Student: The surface this nanobody covers is a helical stretch and the neighbouring strands of a DUF1330 domain-containing protein from Cellvibrionaceae.

The target sequence is MSKNNQPAFLLVCGETTGAPMDPEYVKRSAPIAMQTGLMPIAIGEVGNQVEVLEGELPEGVGFVAIEQFPSMDALKEFYHSEQYQSAIPFRKDSFKINFLAAVDGLSQADLEARAKAAAELVE

The starting nanobody is QVQLQESGGGLVQPGGSLRLSCAASGRAENAVASSWFRQAPGKEREFVAVAFLDDGSTFYADSVQGRFTVSRDDAKNTVYLQMNSLKPEDTAVYYCAILVLPYLGFWDFYWGQGTQVTVSS

A model of the two together, with the target as the first chain:
């Protein structure tokens, strides 16, 4: 198992049904989310907090979210935990996932190196 | 919008006890749980305890299980953290937080300002 010194992000696109979230989903998912360091950093409904500037979102998408974790290992611990997996059936009446993707973030060192390299090309 | 204020922190000797309080004012639409986190210097904020509003069920981090108890007084709109058998590693700023479910289905927190707990001889 490799440890990652950079953040990771869970990208969510889904459709809300309008039904209230089942409290069982929250009870099963929230403790493990808290323990693994999940931090919601963006969430919004299309047409409200989410503005489409170009193109189209996948059919049916009603919300977009970005959840940050301290590392990819933490993100995978959350998602693959027995606790979170047991919660999934309870979210289905309230929203449908179009996709759920884990993305590695760039470390601060990586960002600085990229900026330095780019500055050297522009003389 | 809800405002949270912690109190009850202080300096205590190892093995001692403290009770933290978190008073909520204002309105927290879609609130589902009250919780406690802590952050020691140079460390990330970590989960301590949560109490769900609907049935009062509670969950604790392994490091505090059996020593800390979270409770609520609904009439005072206040949540408490009773901390017993305190250890130096419990030294941290303690934050209360209200877990909310926004309309869109992913949860977020309203955070308090924090109260310092120091366990030292």
């Amino acid at each position: 198992m490799s440890k990652n010194n950079q953040p990771a992000f869970l990208l969510v696109c889904g459709e809300t049904t309008g039904a209230p979230m089942d409290p069982e989903y929250v009870k099963r998912s929230a403790p493990i989310a808290m323990q693994t360091g999940l931090m919601p950093i963006a969430i919004g409904e299309v047409g409200n907090q989410v503005e489409v500037l170009e193109g189209e979102l996948p059919e049916g998408v009603g919300f977009v979210a970005i959840e940050q974790f301290p590392s990819m290992d933490a993100l995978k611990e959350f998602y693959h935990s027995e606790q979170y997996q047991s919660a999934i059936p309870f979210r289905k009446d309230s929203f449908k996932i179009n996709f759920l993707a884990a993305v590695d973030g760039l470390s601060q060192a990586d960002l600085e190196a990229r900026a330095k390299a780019a500055a050297e090309l522009v003389e | 919008q809800v405002q949270l204020q912690e109190s009850g922190g202080g300096l205590v000797q190892p093995g001692g006890s403290l009770r933290l309080s978190c008073a909520a004012s204002g309105r927290a639409e879609n609130a589902v749980a009250s919780s406690w986190f802590r952050q020691a210097p140079g460390k990330e904020r970590e989960f301590v305890a949560v109490a769900f509003l609907d049935d009062g069920s509670t969950f604790y981090a392994d490091s505090v299980q059996g020593r800390f108890t979270v409770s609520r007084d609904d009439a005072k709109n206040t949540v408490y953290l009773q901390m017993n058998s305190l250890k130096p590693e419990d030294t941290a700023v303690y934050y209360c937080a209200i877990l909310v479910l926004p309309y869109l289905g992913f949860w977020d927190f309203y955070w308090g300002q924090g109260t310092q707990v120091t366990v030292s001889s």

How do they meet?

Tutor: The binder's CDR2 and framework lie against the helical stretch, while CDR3 also reaches the strands. All structures and outcomes here are computed, not measured. Numbering runs sequentially along each chain, not by an antibody scheme. Each trial edits the incumbent, the best binder so far.

Student: What does F52N in CDR2 do?

Tutor: It makes a far poorer predicted binder, so the starting design stays. The binder's F52 rests against target V26 and K27, and with asparagine there is no reliable pose to inspect. A small polar amide probably cannot replace a ring lying on nonpolar carbons.

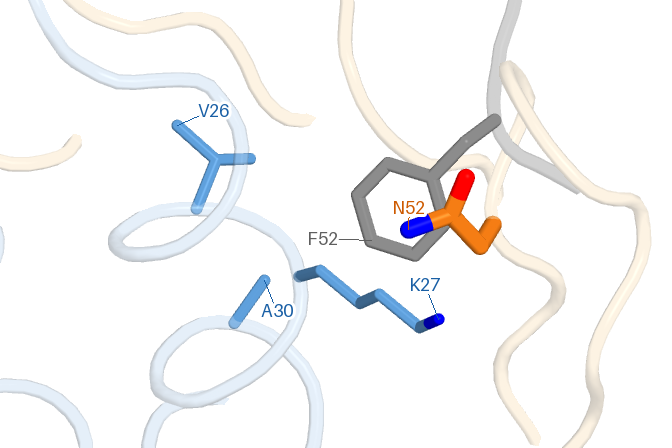
F52N with target V26, K27 and A30, showing the old side chain in gray, the new one in orange and the target's residues in blue. Here and below, any dashes link polar atoms that lie close in one sampled model; some don't hold up in repeat predictions, and the text doesn't count them.

Student: And W107Y, in CDR3?

Tutor: That comes out ahead in the prediction and becomes the incumbent. Tryptophan touches target A30, A33 and L38. Tyrosine keeps both alanines, gives up L38 and forms a hydrogen bond to target S29. Either the bond or the smaller ring might be what helps.

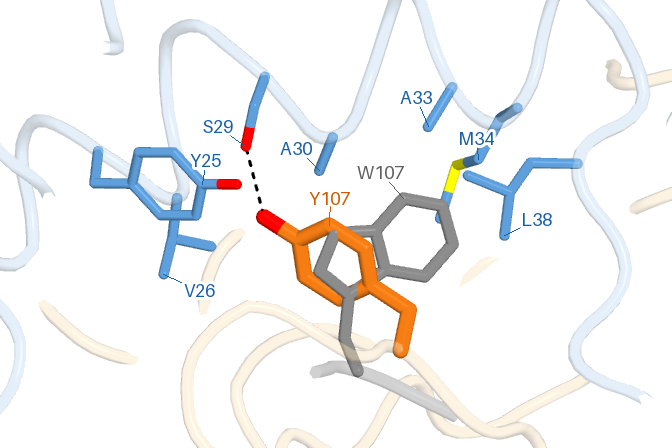
W107Y among target residues including S29, A30, A33 and L38.

Student: What if Y107F then removes the hydroxyl?

Tutor: It ranks about the same, and tyrosine stays. Phenylalanine loses the hydrogen bond but lies against target V26, S29, A30 and A33. This suggests that the bond is dispensable, and that a single ring suits this stretch of helix better than tryptophan's bulk.

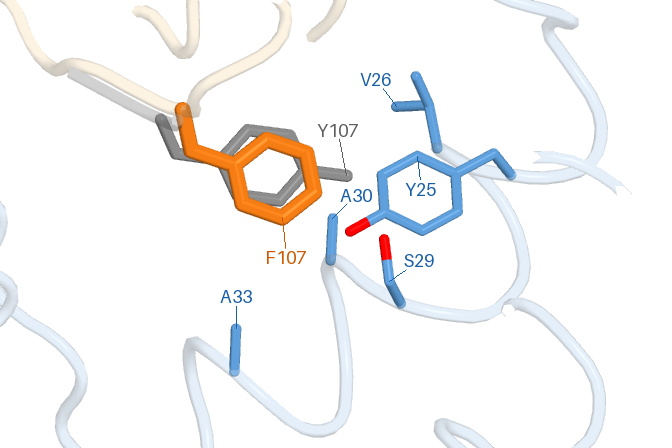
Y107F with target Y25, V26, S29, A30 and A33.

Student: How does D54L in CDR2 fare?

Tutor: It ranks worse and is dropped. The binder's D54 forms a salt bridge with target K27, which leucine trades for a nonpolar contact with target P23. The charge pair seems to be worth more.

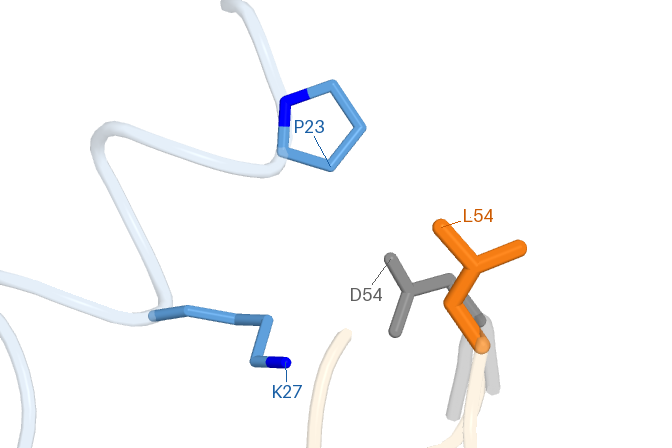
D54L beside target P23 and K27.

Student: What about L99G in CDR3?

Tutor: The prediction puts it far behind the incumbent. Leucine sits against target M34, whereas glycine makes no lasting contact. Other contacts shift too, with binder L101 leaving target M21 and binder Y103 leaving target E45. Removing the side chain may both open a gap and loosen the loop.

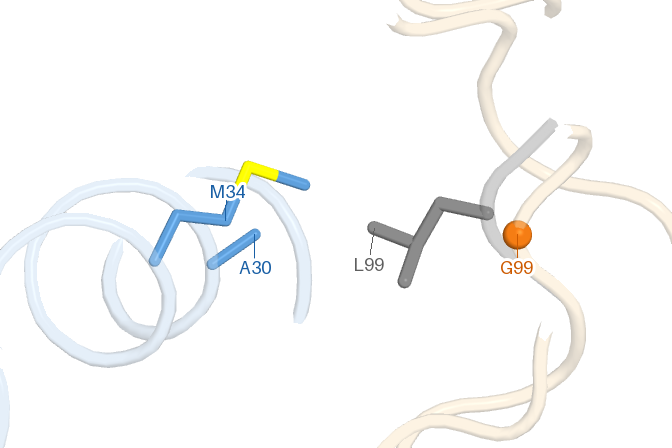
L99G with target A30 and M34.

Student: And a larger residue there, L99F?

Tutor: This is a poorer predicted binder too, by a smaller margin, so leucine stays. Phenylalanine still touches target M34, although binder F47 loses target Q35, as it does with glycine. Leucine plausibly fills a space that glycine leaves empty and a rigid ring crowds.

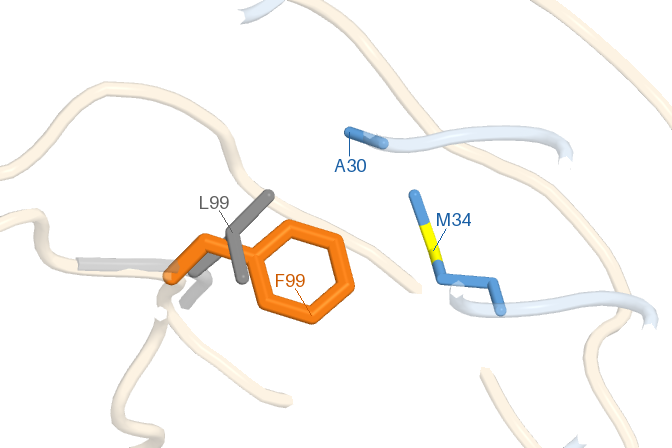
L99F with target A30 and M34.

Student: Back in CDR2, what happens with F52D?

Tutor: It ranks far worse, and no trustworthy pose emerges. In the incumbent, F52 covers target V26, K27, A30 and P31. One might expect aspartate to pair with that lysine, but both small polar replacements fare badly, which points to a need for broad nonpolar contact.

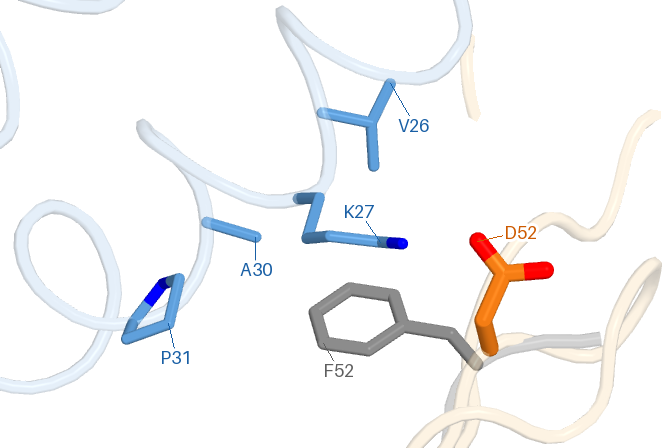
F52D with target V26, K27, A30 and P31.

Student: What does L104G do in CDR3?

Tutor: It comes out far ahead in the prediction and joins W107Y in the incumbent. Leucine contacts target T16, M21, S94 and F95, while glycine only grazes M21 and F95. Losing contacts does not explain the gain. Glycine may relieve crowding or permit a backbone turn that leucine resists, but that is conjecture.

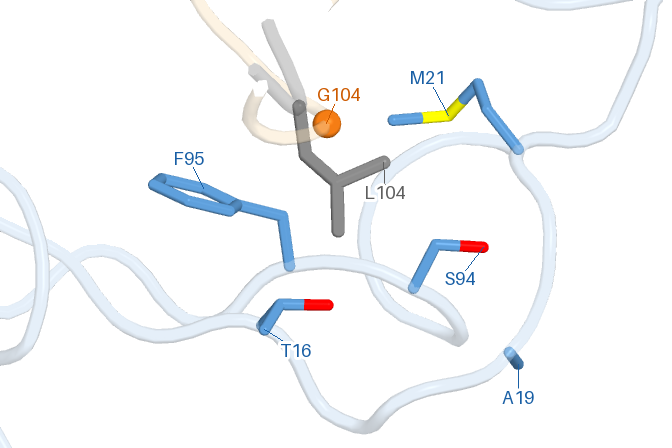
L104G with target T16, A19, M21, S94 and F95.

Student: How about D108Y, further along that loop?

Tutor: The result is a far poorer predicted binder, so aspartate stays. D108 lies against target P40 and I43, but tyrosine merely brushes P40, and binder F106 loses I43 as well. The large ring probably cannot settle where the short side chain does, and so disturbs its neighbours.

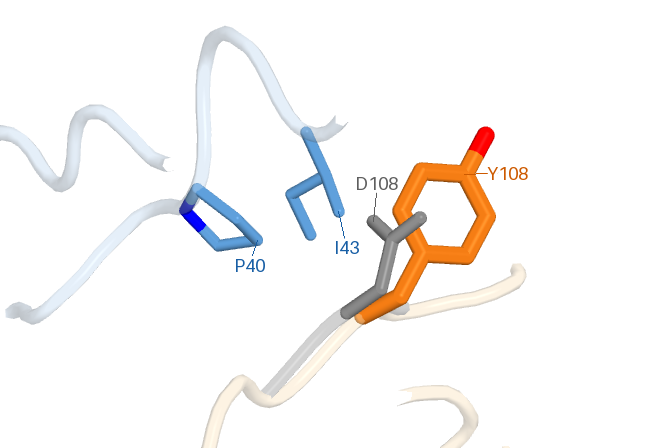
D108Y beside target P40 and I43.

Student: What comes of L101I, also in CDR3?

Tutor: It ranks worse than the incumbent. Leucine touches target M21, and isoleucine keeps that contact and adds target V26. The contacts offer no clear cause, though branching next to the backbone may suit this loop less well.

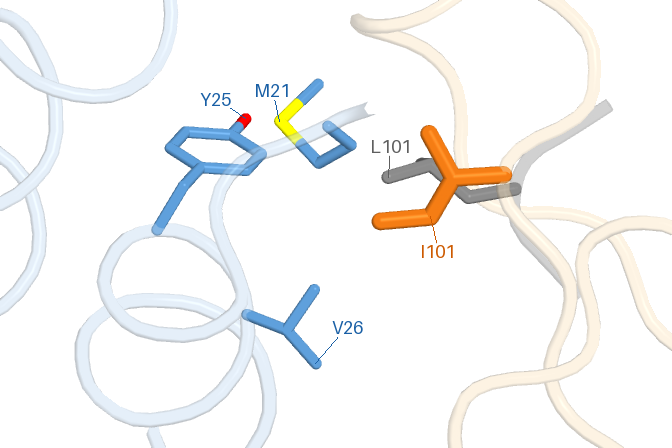
L101I with target M21, Y25 and V26.

Student: And Y107N?

Tutor: That falls far behind in the prediction. Asparagine keeps target A30 but loses A33 and the hydrogen bond to S29. Since phenylalanine manages without that bond, the missing ring is the likelier cause.

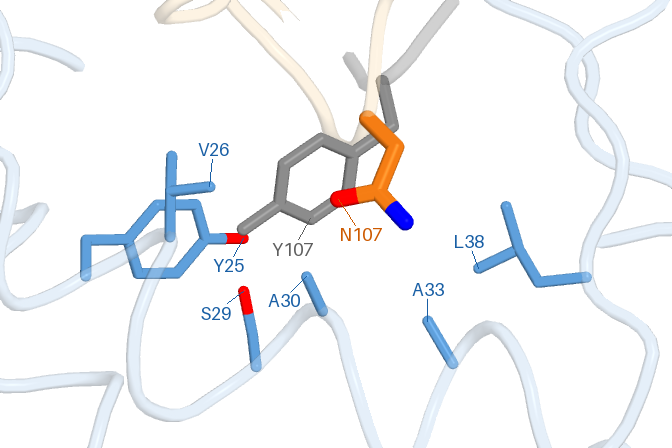
Y107N among target residues including S29, A30 and A33.

Student: In CDR1, what does V32I do?

Tutor: It ranks far worse, and valine is retained. Both side chains touch target V26, but with isoleucine, binder D54 loses target P23 and binder F106 loses target I43. One extra carbon in a tight spot may be enough to shift how the nanobody sits.

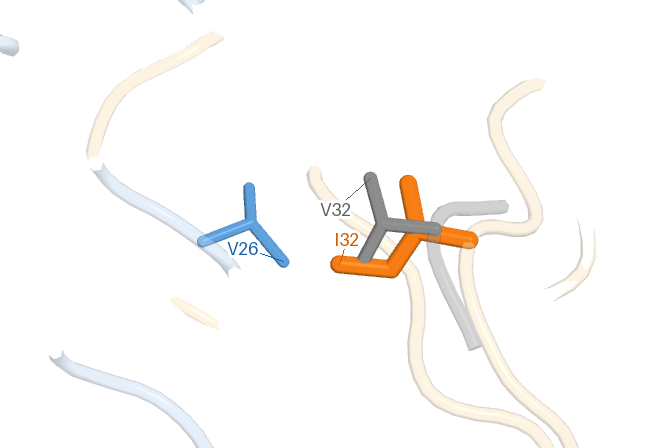
V32I beside target V26.

Student: What about an aromatic residue at binder position 101, L101F?

Tutor: It is a poorer predicted binder, so leucine remains. The ring reaches target Y25 and V26 as well as M21, while binder F106 loses target I43 and A65. Both replacements here touch more of the target and rank worse, so leucine's shape appears to matter more than added reach.

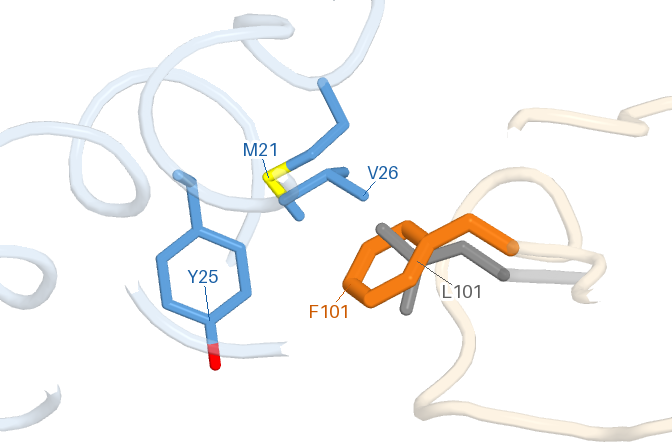
L101F with target M21, Y25 and V26.

Student: How does the adjacent edit, P102V, turn out?

Tutor: It ranks better and is carried forward. Proline has no persistent target contact, and valine only skims target I43. Elsewhere, binder S35 and L99 gain contact with target M34 and binder D54 settles against target K27, although binder Y107 loses target A33. The benefit may be indirect, with the loop seating better once proline no longer constrains it.

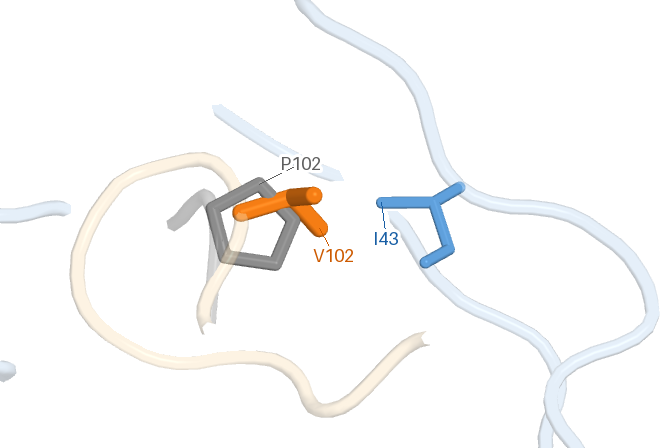
P102V beside target I43.

Student: What is the effect of F109D in CDR3?

Tutor: It comes out far behind the new incumbent in the prediction. Phenylalanine covers target M34, M39 and P40, whereas aspartate holds no stable contact, and binder D108 also loses target P40 and I43. A charged group is costly to bury against methionine and proline, which likely accounts for the drop.

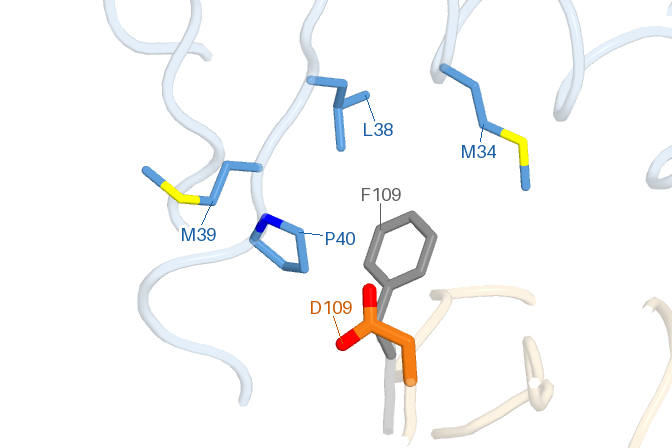
F109D with target M34, L38, M39 and P40.

Student: And S35T in CDR1?

Tutor: The prediction is essentially level, and serine stays. Either residue touches target M34, though with threonine binder L99 loses its own contact there. The added methyl group seems tolerated without bringing any advantage.

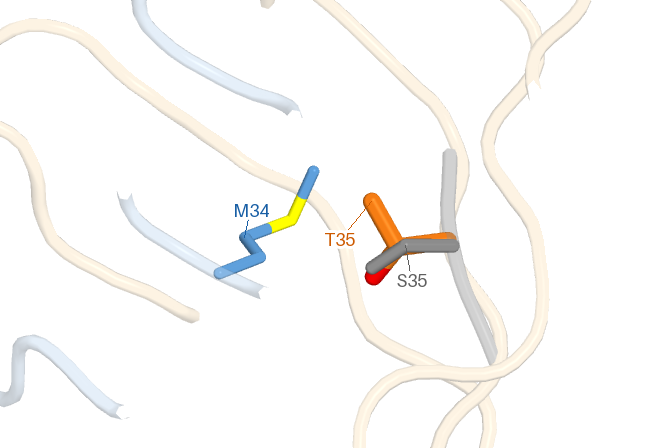
S35T beside target M34.

Student: Which design is best overall?

Tutor: The one carrying W107Y+L104G+P102V, which is a far better predicted binder than the start and has a confidently modelled interface.

Its sequence is QVQLQESGGGLVQPGGSLRLSCAASGRAENAVASSWFRQAPGKEREFVAVAFLDDGSTFYADSVQGRFTVSRDDAKNTVYLQMNSLKPEDTAVYYCAILVLVYGGFYDFYWGQGTQVTVSS

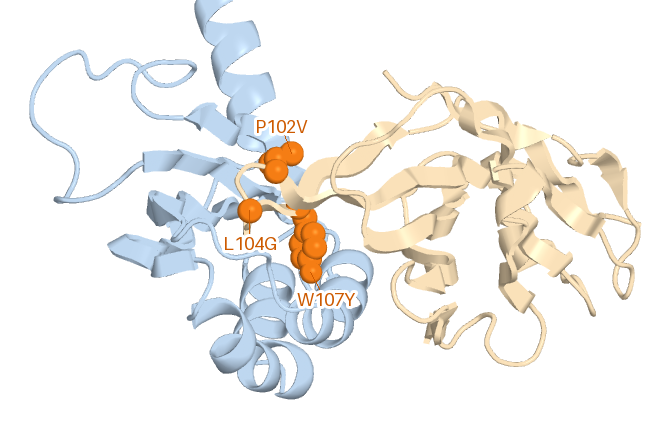
The whole final complex, with the target in pale blue, the binder in pale orange and the side chains that differ from the start as orange spheres.

Student: So what does this target want from a binder?

Tutor: On the helical stretch, the predictions favor well-fitted nonpolar side chains: binder F52 over target V26 through P31, a single aromatic ring at binder 107 beside target S29 and A30, and binder F109 across target M34, M39 and P40. They also favor binder V32 against target V26, leucines at binder 99 and 101 against target M34 and M21, and binder D54 paired with target K27.

On the strands, binder Y103 and F106 cover the area around target I43 and F63, while framework F37 and F47 meet target M34 on the helix, though no trial tests these four. Within CDR3, the predictions favor valine at 102, glycine at 104 and the short aspartate at 108. They argue against small polar residues at binder 52, 107 or 109, against giving up the salt bridge at 54 or the side chain at 99, and against extra bulk at 32, 99, 101 or 108, even where it reaches more of the target.